Mutating an antibody Fv against ImmR

Target, the HTH-type transcriptional regulator ImmR from Pseudomonadota: MHSSSVEDQDRLRLAERLRDAREYVGLSQDEVAHALGVSRPAVTNIESGNRKVEATELSKLAKLYRKSMEYLMTGRDPAPSGPTQLAFLARAVNGLSQQDIDEVARFAEFLKHKGQ

Starting Fv, numbered sequentially along each chain: VH: QVQLVQSGAEVKKPGSSVKVSCKASGYTFTDIVSSWVRQAPGQGLEYLGIIWFEIDTTNYNEKFKGRVTITADKSTSTAYMELSSLRSEDTAVYYCARRLLIPNKDGPIVDVWGQGTMVTVSS VL: DVVMTQSPLSLPVTLGQPASISCRSSQSLVDSDGYRSLYWFQQRPGQSPRRLIYEVSNRDSGVPDRFSGSGSGTDFTLKISRVEAEDVGVYYCMQHVILPGTFGQGTKLEIK

Here is the predicted structure of the unmutated complex.
């Protein structure tokens, strides 16, 4: 039974991008820990994929590292508005099955009505 | 180039407070952190504290906790350091230092220092 | 707090000769993934400090290649291969791997 789940791989990729982003902006793990109000081992565990990142934590890290949440989650920079954003969506759905494309479309409709 | 310009020299009485400003200007950059460091006459460098610009979180050297407050105004790229309950031992040059990104694929974080602000505490 | 200890504290040097400044930390300056925030600063007489070396061994923009940094763990070195008159000043090592950031005592470099 091998279930190296998509969720595990996504967490490892997120962890790697978080570490790279931290090093790029020149912050130590302890500096990040203080900025988030967590322990230094918590930052280490996030960056190794051994700890889930809470949504509020990810939002702070994105601001701190000057990265978009989309980049941290997916590895792709978000488009600014307009044609570049459409190109991103086209790439994101490219290679998906029709069933998966339909699910993306349904999720997009959900988001359009969220909070309105 | 990015330059940090600090507010002018101040003469203060013991027990009062001082607030030093540090404004960054120049071509496009992104502030990551601002640190404050002081140097008493003839002495070495002493760290006061740091602020992370985007989230307004601070960390202070324990020696100064309770007397130092560091703030930032992101819209003007200006950091402030306020030191209260001044004593003669607080006479020093106060420096701001910034760690910031300039749009450059080859460059890591840049470290820039202000010109310093002399604060003299005397009766 | 991490204590940074420099030696020597005073360094008279003949023009054109090499100089070496040692910095030792009370704790290892390596994050779990090998990241190191050990810096060297120069303060010329009457001027603000400026960063010379970042992350142990990387020269900042505009710093002459006669300056080099090295070290690991707790022991770090700044070297000047051939001292010039403009190198007079005080040199500080500094770390910000573990808050609060801390400086060495400084090494005053003078021309004999």
């Amino acid at each position: 039974m091998h279930s190296s789940s998509v969720e595990d791989q996504d967490r490892l990729r997120l962890a790697e991008r978080l570490r790279d982003a931290r090093e790029y902006v020149g912050l130590s793990q302890d500096e990040v820990a203080h900025a988030l109000g967590v322990s230094r081992p918590a930052v280490t565990n996030i960056e190794s994929g051994n700890r889930k990142v809470e949504a509020t934590e990810l939002s702070k890290l994105a601001k701190l590292y000057r990265k978009s949440m989309e980049y941290l989650m997916t590895g792709r920079d978000p488009a600014p508005s307009g044609p570049t954003q459409l190109a991103f969506l086209a790439r994101a759905v490219n290679g998906l099955s029709q069933q998966d494309i339909d699910e993306v479309a349904r999720f997009a409709e959900f988001l359009k009505h969220k909070g309105q | 180039q990015v330059q940090l310009v600090q507010s002018g020299a101040e003469v203060k009485k013991p027990g009062s407070s001082v607030k030093v400003s540090c404004k960054a200007s120049g071509y496009t950059f992104t502030d990551i952190v601002s640190s404050w460091v002081r140097q008493a006459p003839g002495q070495g460098l002493e760290y006061l504290g740091i602020i992370w610009f985007e989230i307004d979180t601070t960390n202070y050297n324990e020696k100064f906790k309770g007397r130092v407050t560091i703030t930032a105004d992101k819209s003007t790229s200006t950091a402030y350091m306020e030191l209260s309950s001044l004593r003669s031992e607080d006479t020093a040059v106060y420096y701001c230092a910034r760690r910031l990104l300039i749009p450059n694929k080859d460059g890591p974080i840049v470290d820039v220092w202000g010109q310093g602000t002399m604060v003299t505490v005397s009766s | 707090d991490v204590v940074m200890t420099q030696s020597p504290l005073s360094l008279p040097v003949t023009l054109g000769q090499p100089a070496s400044i040692s910095c030792r930390s009370s704790q290892s300056l390596v994050d779990s993934d090998g990241y190191r925030s050990l810096y060297w600063f120069q303060q010329r007489p009457g001027q603000s400090p400026r960063r010379l070396i970042y992350e142990v061994s990387n020269r900042d923009s505009g710093v002459p290649d006669r300056f080099s940094g090295s070290g690991s763990g707790t022991d770090f070195t700044l070297k000047i291969s051939r001292v010039e008159a403009e190198d007079v000043g005080v040199y500080y090592c500094m770390q910000h791997v573990i808050l609060p950031g801390t400086f060495g005592q400084g090494t005053k470099l003078e021309i004999k």

All structures and binding outcomes here are computed predictions, not measurements.

Trial 1 is VH T30I/VL Y35R. VH Thr30 rests against target Arg66, and VL Tyr35 against target Glu23. The pair outperforms the starting design in silico and becomes the reference. Ile30 keeps the Arg66 contact, while the backbone of Arg35 hydrogen-bonds to target Arg40. A positive charge may suit the region around Glu23, but no salt bridge appears at this stage, and either mutation could be responsible.

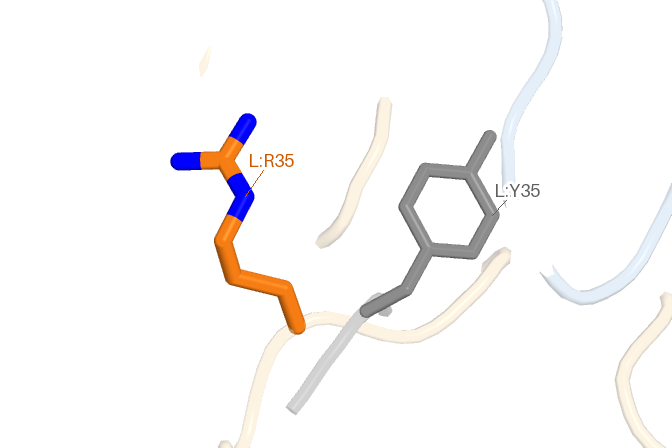
VL Y35R, with the old side chain gray and the new one orange; target residues, blue in close-ups, are too distant to be drawn here. Dashes in these pictures mark polar contacts in a single prediction; some don't hold up in repeat predictions, and the text doesn't count them.

Trial 2 tests VH R99I/VL R36K. VH Arg99 hydrogen-bonds to the target Gly26 backbone and forms a salt bridge with Glu31. VL Arg36 pairs with target Asp30 and lies against the like-charged Arg40. The variant underperforms by a wide margin and cannot be placed reliably on the target. Lysine preserves charge, whereas isoleucine can make neither polar contact, so R99I is the likelier cause.

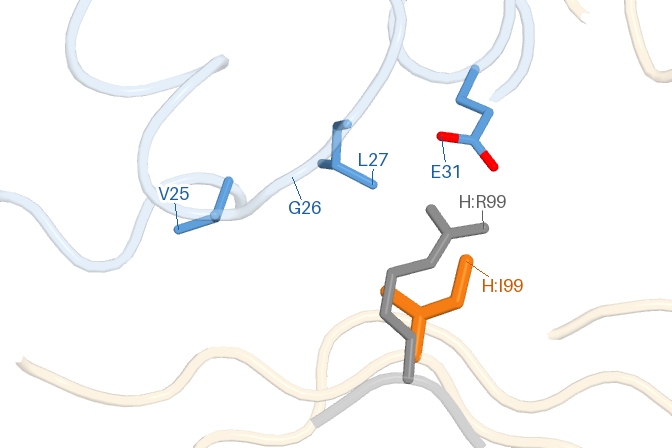
VH R99I, overlaid on the reference pose, with target Val25, Gly26, Leu27 and Glu31.

Trial 3 makes VH W52V/VL L99T. VH Trp52 covers target Glu31, His34, Ala35 and Leu64, and VL Leu99 also meets His34. In silico, the result badly underperforms the reference. No dependable binding mode emerges. Both mutations remove nonpolar bulk, probably leaving this helical patch poorly covered.

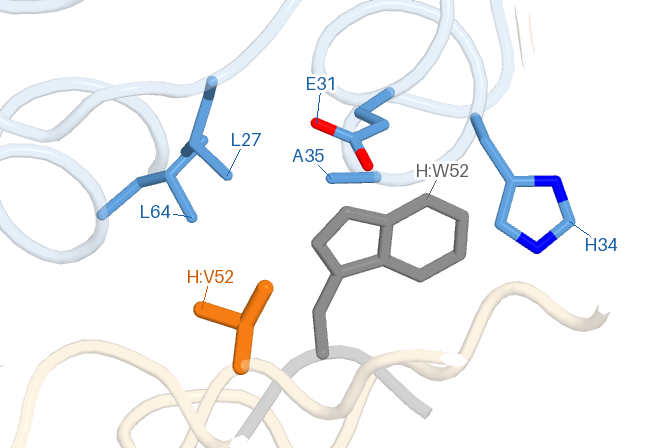
VH W52V with target Leu27, Glu31, His34, Ala35 and Leu64.

Trial 4 is VL S37N/L99Y. Ser37 hydrogen-bonds to target Ser28 and Asp30, while Leu99 touches target His34. This pair underperforms severely, and its position on the target is uncertain. Tyrosine may be too bulky beside His34, or asparagine may disturb the hydrogen bonds.

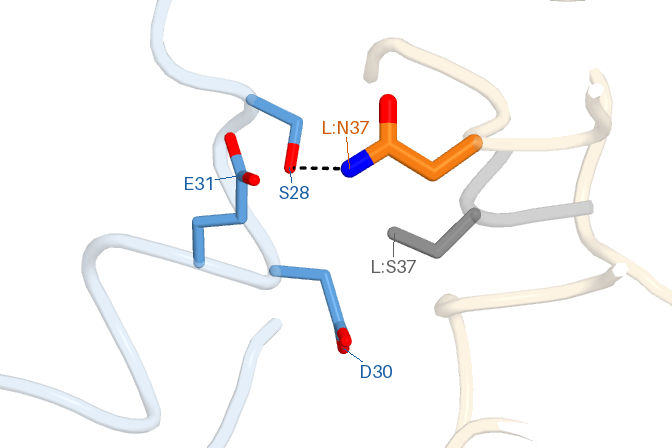
VL S37N with target Ser28, Asp30 and Glu31.

Trial 5 introduces VH G107W/VL R36W. VH Gly107 has no consistent target contact, and VL Arg36 sits against target Asp30 and Arg40. The variant roughly matches the reference and is not kept. The pose shifts, with neither tryptophan steadily engaging the target. Arg36 thus appears dispensable, perhaps because repulsion from Arg40 offsets its salt bridge.

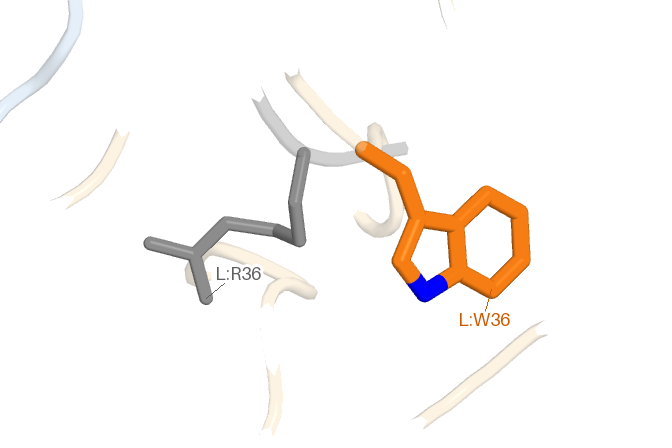
VL R36W, with the old binder overlaid on the new pose and no target residue near enough to draw.

Trial 6 combines VH W52F/VL V97F. VH Trp52 lies across target Glu31, His34, Ala35 and Leu64, whereas VL Val97 only grazes Asp30 and His34. The combination outperforms the reference in silico, and both mutations are carried forward. In a shifted pose, Phe52 trades His34 for target Leu27, VH Asn59 gains a hydrogen bond to His34, and Phe97 brushes target Ser28 and Asp30. The smaller ring may fit the nonpolar patch better, though its effect is not isolated.

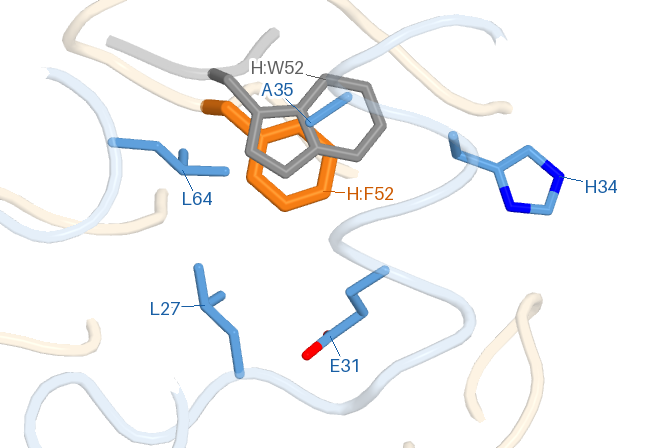
VH W52F with target Leu27, Glu31, His34, Ala35 and Leu64.

Trial 7 is VH I50K/I109N. Ile50 makes marginal contact with target Glu31, and Ile109 leans on target Val25. The variant underperforms. Lys50 forms a salt bridge with Glu31 and Asn109 hydrogen-bonds to the target Tyr24 backbone, but VH Ile32 loses target Leu27 and VH Asn59 loses its bond to His34. The new polar contacts may not repay those losses and the cost of shedding water.

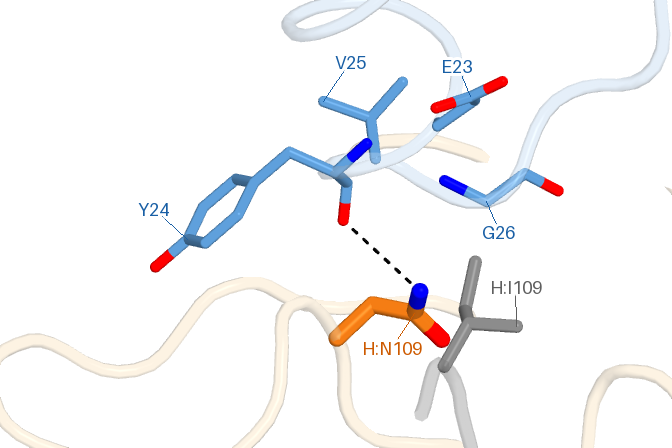
VH I109N with target Glu23, Tyr24, Val25 and Gly26.

Trial 8 tests VH F52H/R99H. Phe52 contacts target Leu27, Glu31, Ala35 and Leu64, while Arg99 holds target Gly26 and Glu31. The double histidine underperforms heavily in silico, yielding no trustworthy pose. Histidine is more polar than phenylalanine, shorter than arginine and mostly neutral, so it plausibly serves neither role.

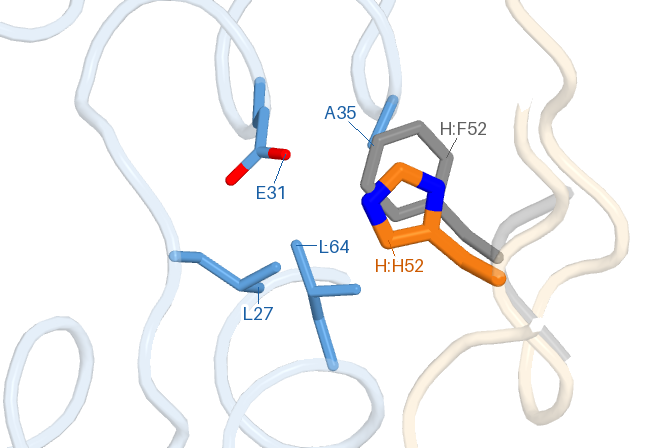
VH F52H, overlaid on the reference pose, with target Leu27, Glu31, Ala35 and Leu64.

Trial 9 makes VH I32Y/VL L99W. VH Ile32 sits on target Val25 and Leu27. VL Leu99 touches target Glu31 and His34, and its backbone hydrogen-bonds to Asp30. The reference far outperforms this variant, whose placement is unresolved. Either large ring could crowd a site that accommodates a branched aliphatic side chain.

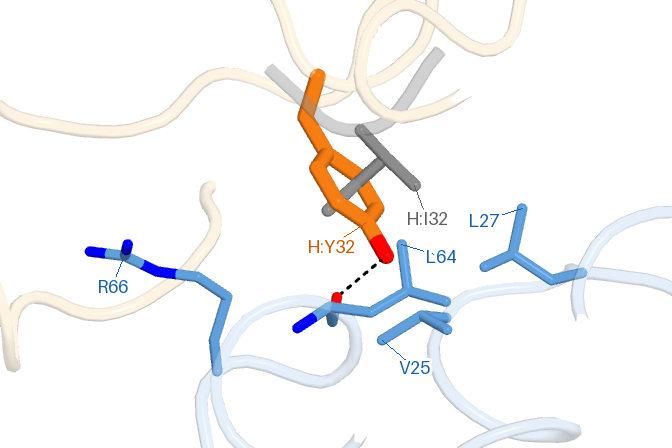
VH I32Y with target Val25, Leu27, Leu64 and Arg66.

Trial 10 is VH F52W/VL L99P. VH Phe52 occupies the patch around target Leu27 and Leu64, and VL Leu99 contacts target Asp30, Glu31 and His34. The pair underperforms sharply, with no reliable complex predicted. Earlier references tolerate Trp52, so suspicion falls on proline, which lacks both leucine's reach and a backbone NH to donate to Asp30.

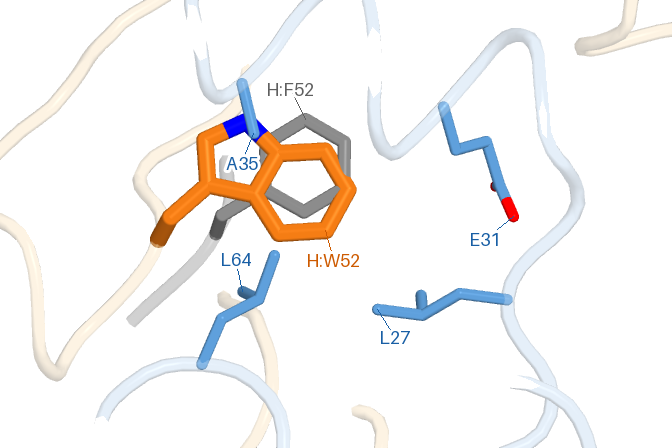
VH F52W with target Leu27, Glu31, Ala35 and Leu64.

Trial 11 introduces VL S37Q/I98Q. In the current pose Ser37 has no stable target contact, and Ile98 skims target Asp30 and Arg40. The two glutamines outperform the reference in silico and are adopted. Gln37 reaches target Ser28, while Gln98 only brushes Asp30. Elsewhere, VL Asp31 gains contact with target Gln29 and a salt bridge to Arg40, VH Thr57 hydrogen-bonds to the target Ala35 backbone, and VH Phe52 loses Leu27. The benefit may therefore be partly indirect.

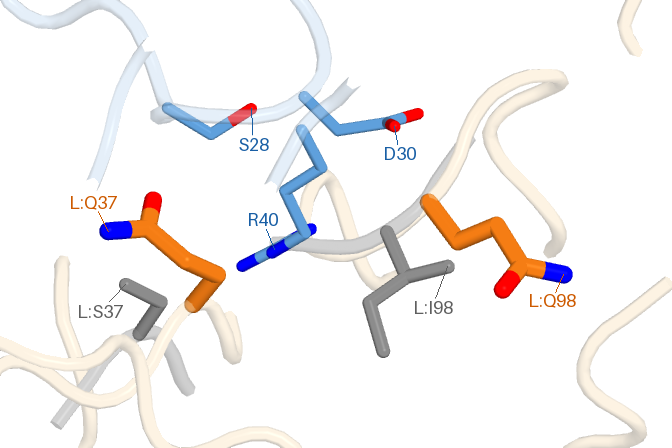
VL S37Q/I98Q with target Ser28, Asp30 and Arg40.

Trial 12 tests VH I109V/VL D33T. VH Ile109 touches target Val25, and VL Asp33 pairs with target Arg22 near the like-charged Glu23. Performance is essentially unchanged, and the reference stays. Val109 contacts target Val25 and Gly26, while Thr33 meets target Arg19 and hydrogen-bonds to Glu23. Relief of repulsion may be balanced by the lost salt bridges at VL Asp33 and Asp31.

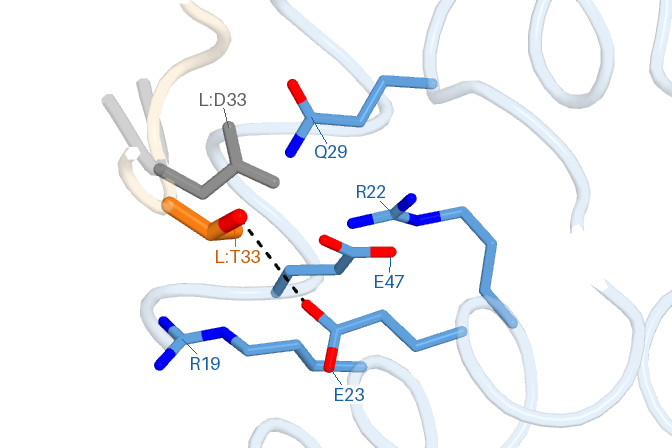
VL D33T with target Arg19, Arg22, Glu23, Gln29 and Glu47.

Trial 13 is VH E54Y/I109Y. Glu54 lies along target Lys63 and forms a salt bridge with Arg66, and Ile109 rests on target Val25. The variant runs level with the reference and is set aside. Tyr54 still touches Arg66, and Tyr109 covers Val25 and Gly26. The salt bridge seems replaceable, although new contacts, including one between VL Asp31 and target Arg22, may compensate.

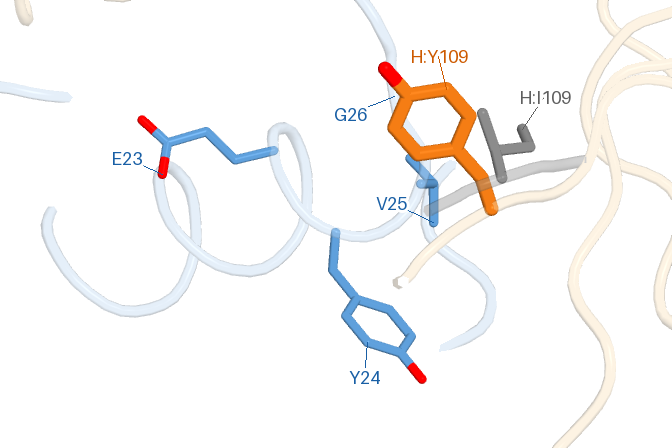
VH I109Y with target Glu23, Tyr24, Val25 and Gly26.

Trial 14 makes VL R35N/L99H. Arg35 by now forms a salt bridge with target Glu23, and Leu99 contacts target Asp30, Glu31 and His34. In silico, this pair greatly underperforms. Asn35 touches target Gln29 instead, His99 retains only a glancing contact with Asp30, and VH Thr57 comes off target Ala35. Losing the charge pair and losing leucine's contacts could both contribute.

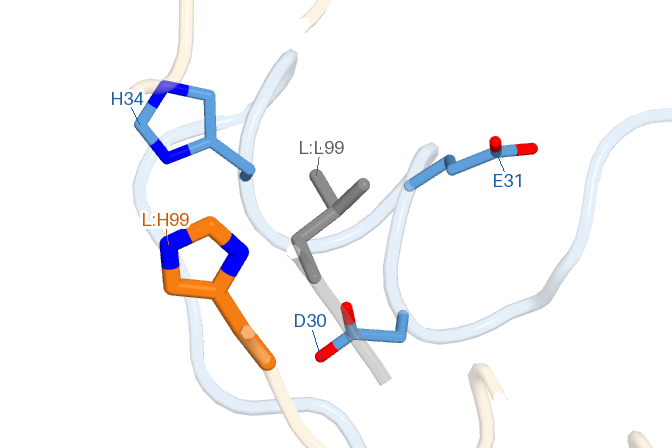
VL L99H with target Asp30, Glu31 and His34.

Trial 15 combines VH I109V/VL Q37Y. VH Ile109 meets target Val25, and VL Gln37 meets target Ser28. The variant neither outperforms nor underperforms appreciably, so it is not retained. Both contacts persist, and Tyr37 adds a hydrogen bond to target Arg22, possibly offset by the loss of one between the VL Ser32 backbone and target Gln29.

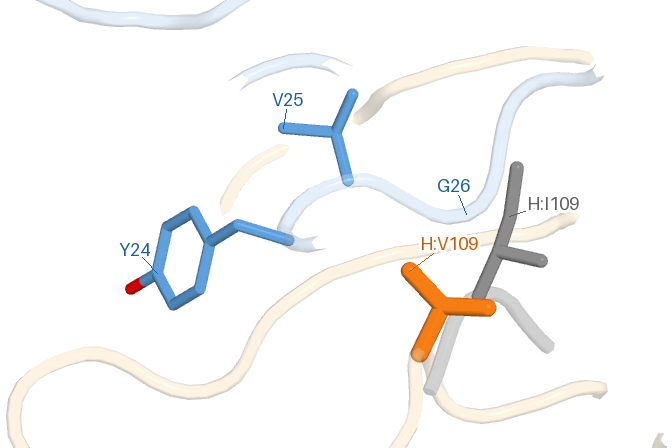
VH I109V with target Tyr24, Val25 and Gly26.

Trial 16 is VH F52V/VL D33T. VH Phe52 covers target Glu31, Ala35 and Leu64, while VL Asp33 pairs with target Arg22. The variant underperforms by a large margin. Val52 scarcely reaches Leu64, and Thr33 repeats its contacts from trial 12. Since D33T is tolerated there, removal of the aromatic ring is the probable cause.

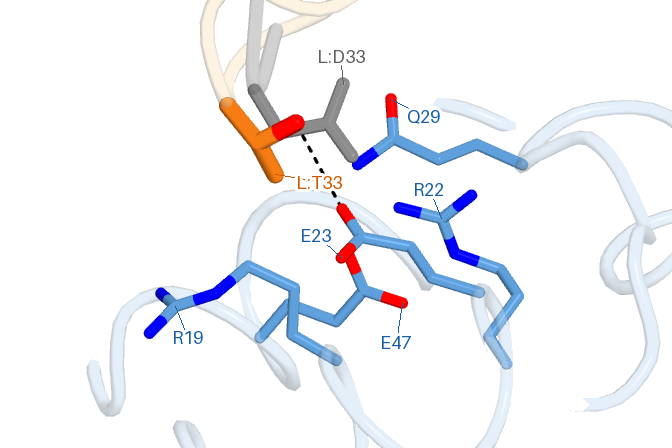
VL D33T with target Arg19, Arg22, Glu23, Gln29 and Glu47.

The best design is the reference from trial 11, carrying VH T30I/W52F and VL Y35R/S37Q/V97F/I98Q. It far outperforms the start in silico, and its interface is predicted with confidence.

Final Fv: VH: QVQLVQSGAEVKKPGSSVKVSCKASGYTFIDIVSSWVRQAPGQGLEYLGIIFFEIDTTNYNEKFKGRVTITADKSTSTAYMELSSLRSEDTAVYYCARRLLIPNKDGPIVDVWGQGTMVTVSS VL: DVVMTQSPLSLPVTLGQPASISCRSSQSLVDSDGRRQLYWFQQRPGQSPRRLIYEVSNRDSGVPDRFSGSGSGTDFTLKISRVEAEDVGVYYCMQHFQLPGTFGQGTKLEIK

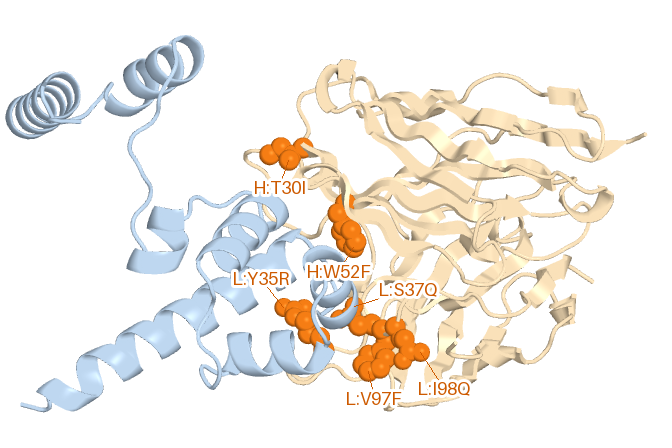
The final complex, with the target pale blue, the binder pale orange and side chains that differ from the start as orange spheres.

Against ImmR, the predictions favor nonpolar packing and a charge pair around target Glu31, although paired mutations make each assignment an inference. VH 52 suits a hydrophobic aromatic ring, phenylalanine in the best design, over target Glu31, Ala35 and Leu64. VH 99 suits arginine, linking Glu31 and the Gly26 backbone. VL 99 suits leucine against Glu31 and His34, and every variant replacing it underperforms greatly. Around this core, the favored design has VH Ile32 on target Val25 and Leu27, and VL Arg35 opposite target Glu23.

There is more latitude at VH 54 and VL 33, 36 and 37, and VH 109 accepts isoleucine, valine or tyrosine. The predictions argue against valine or histidine at VH 52, replacing VH Arg99 or VL Leu99, enlarging VH Ile32, and making VH 50 and 109 polar together, even when that adds a salt bridge and a hydrogen bond.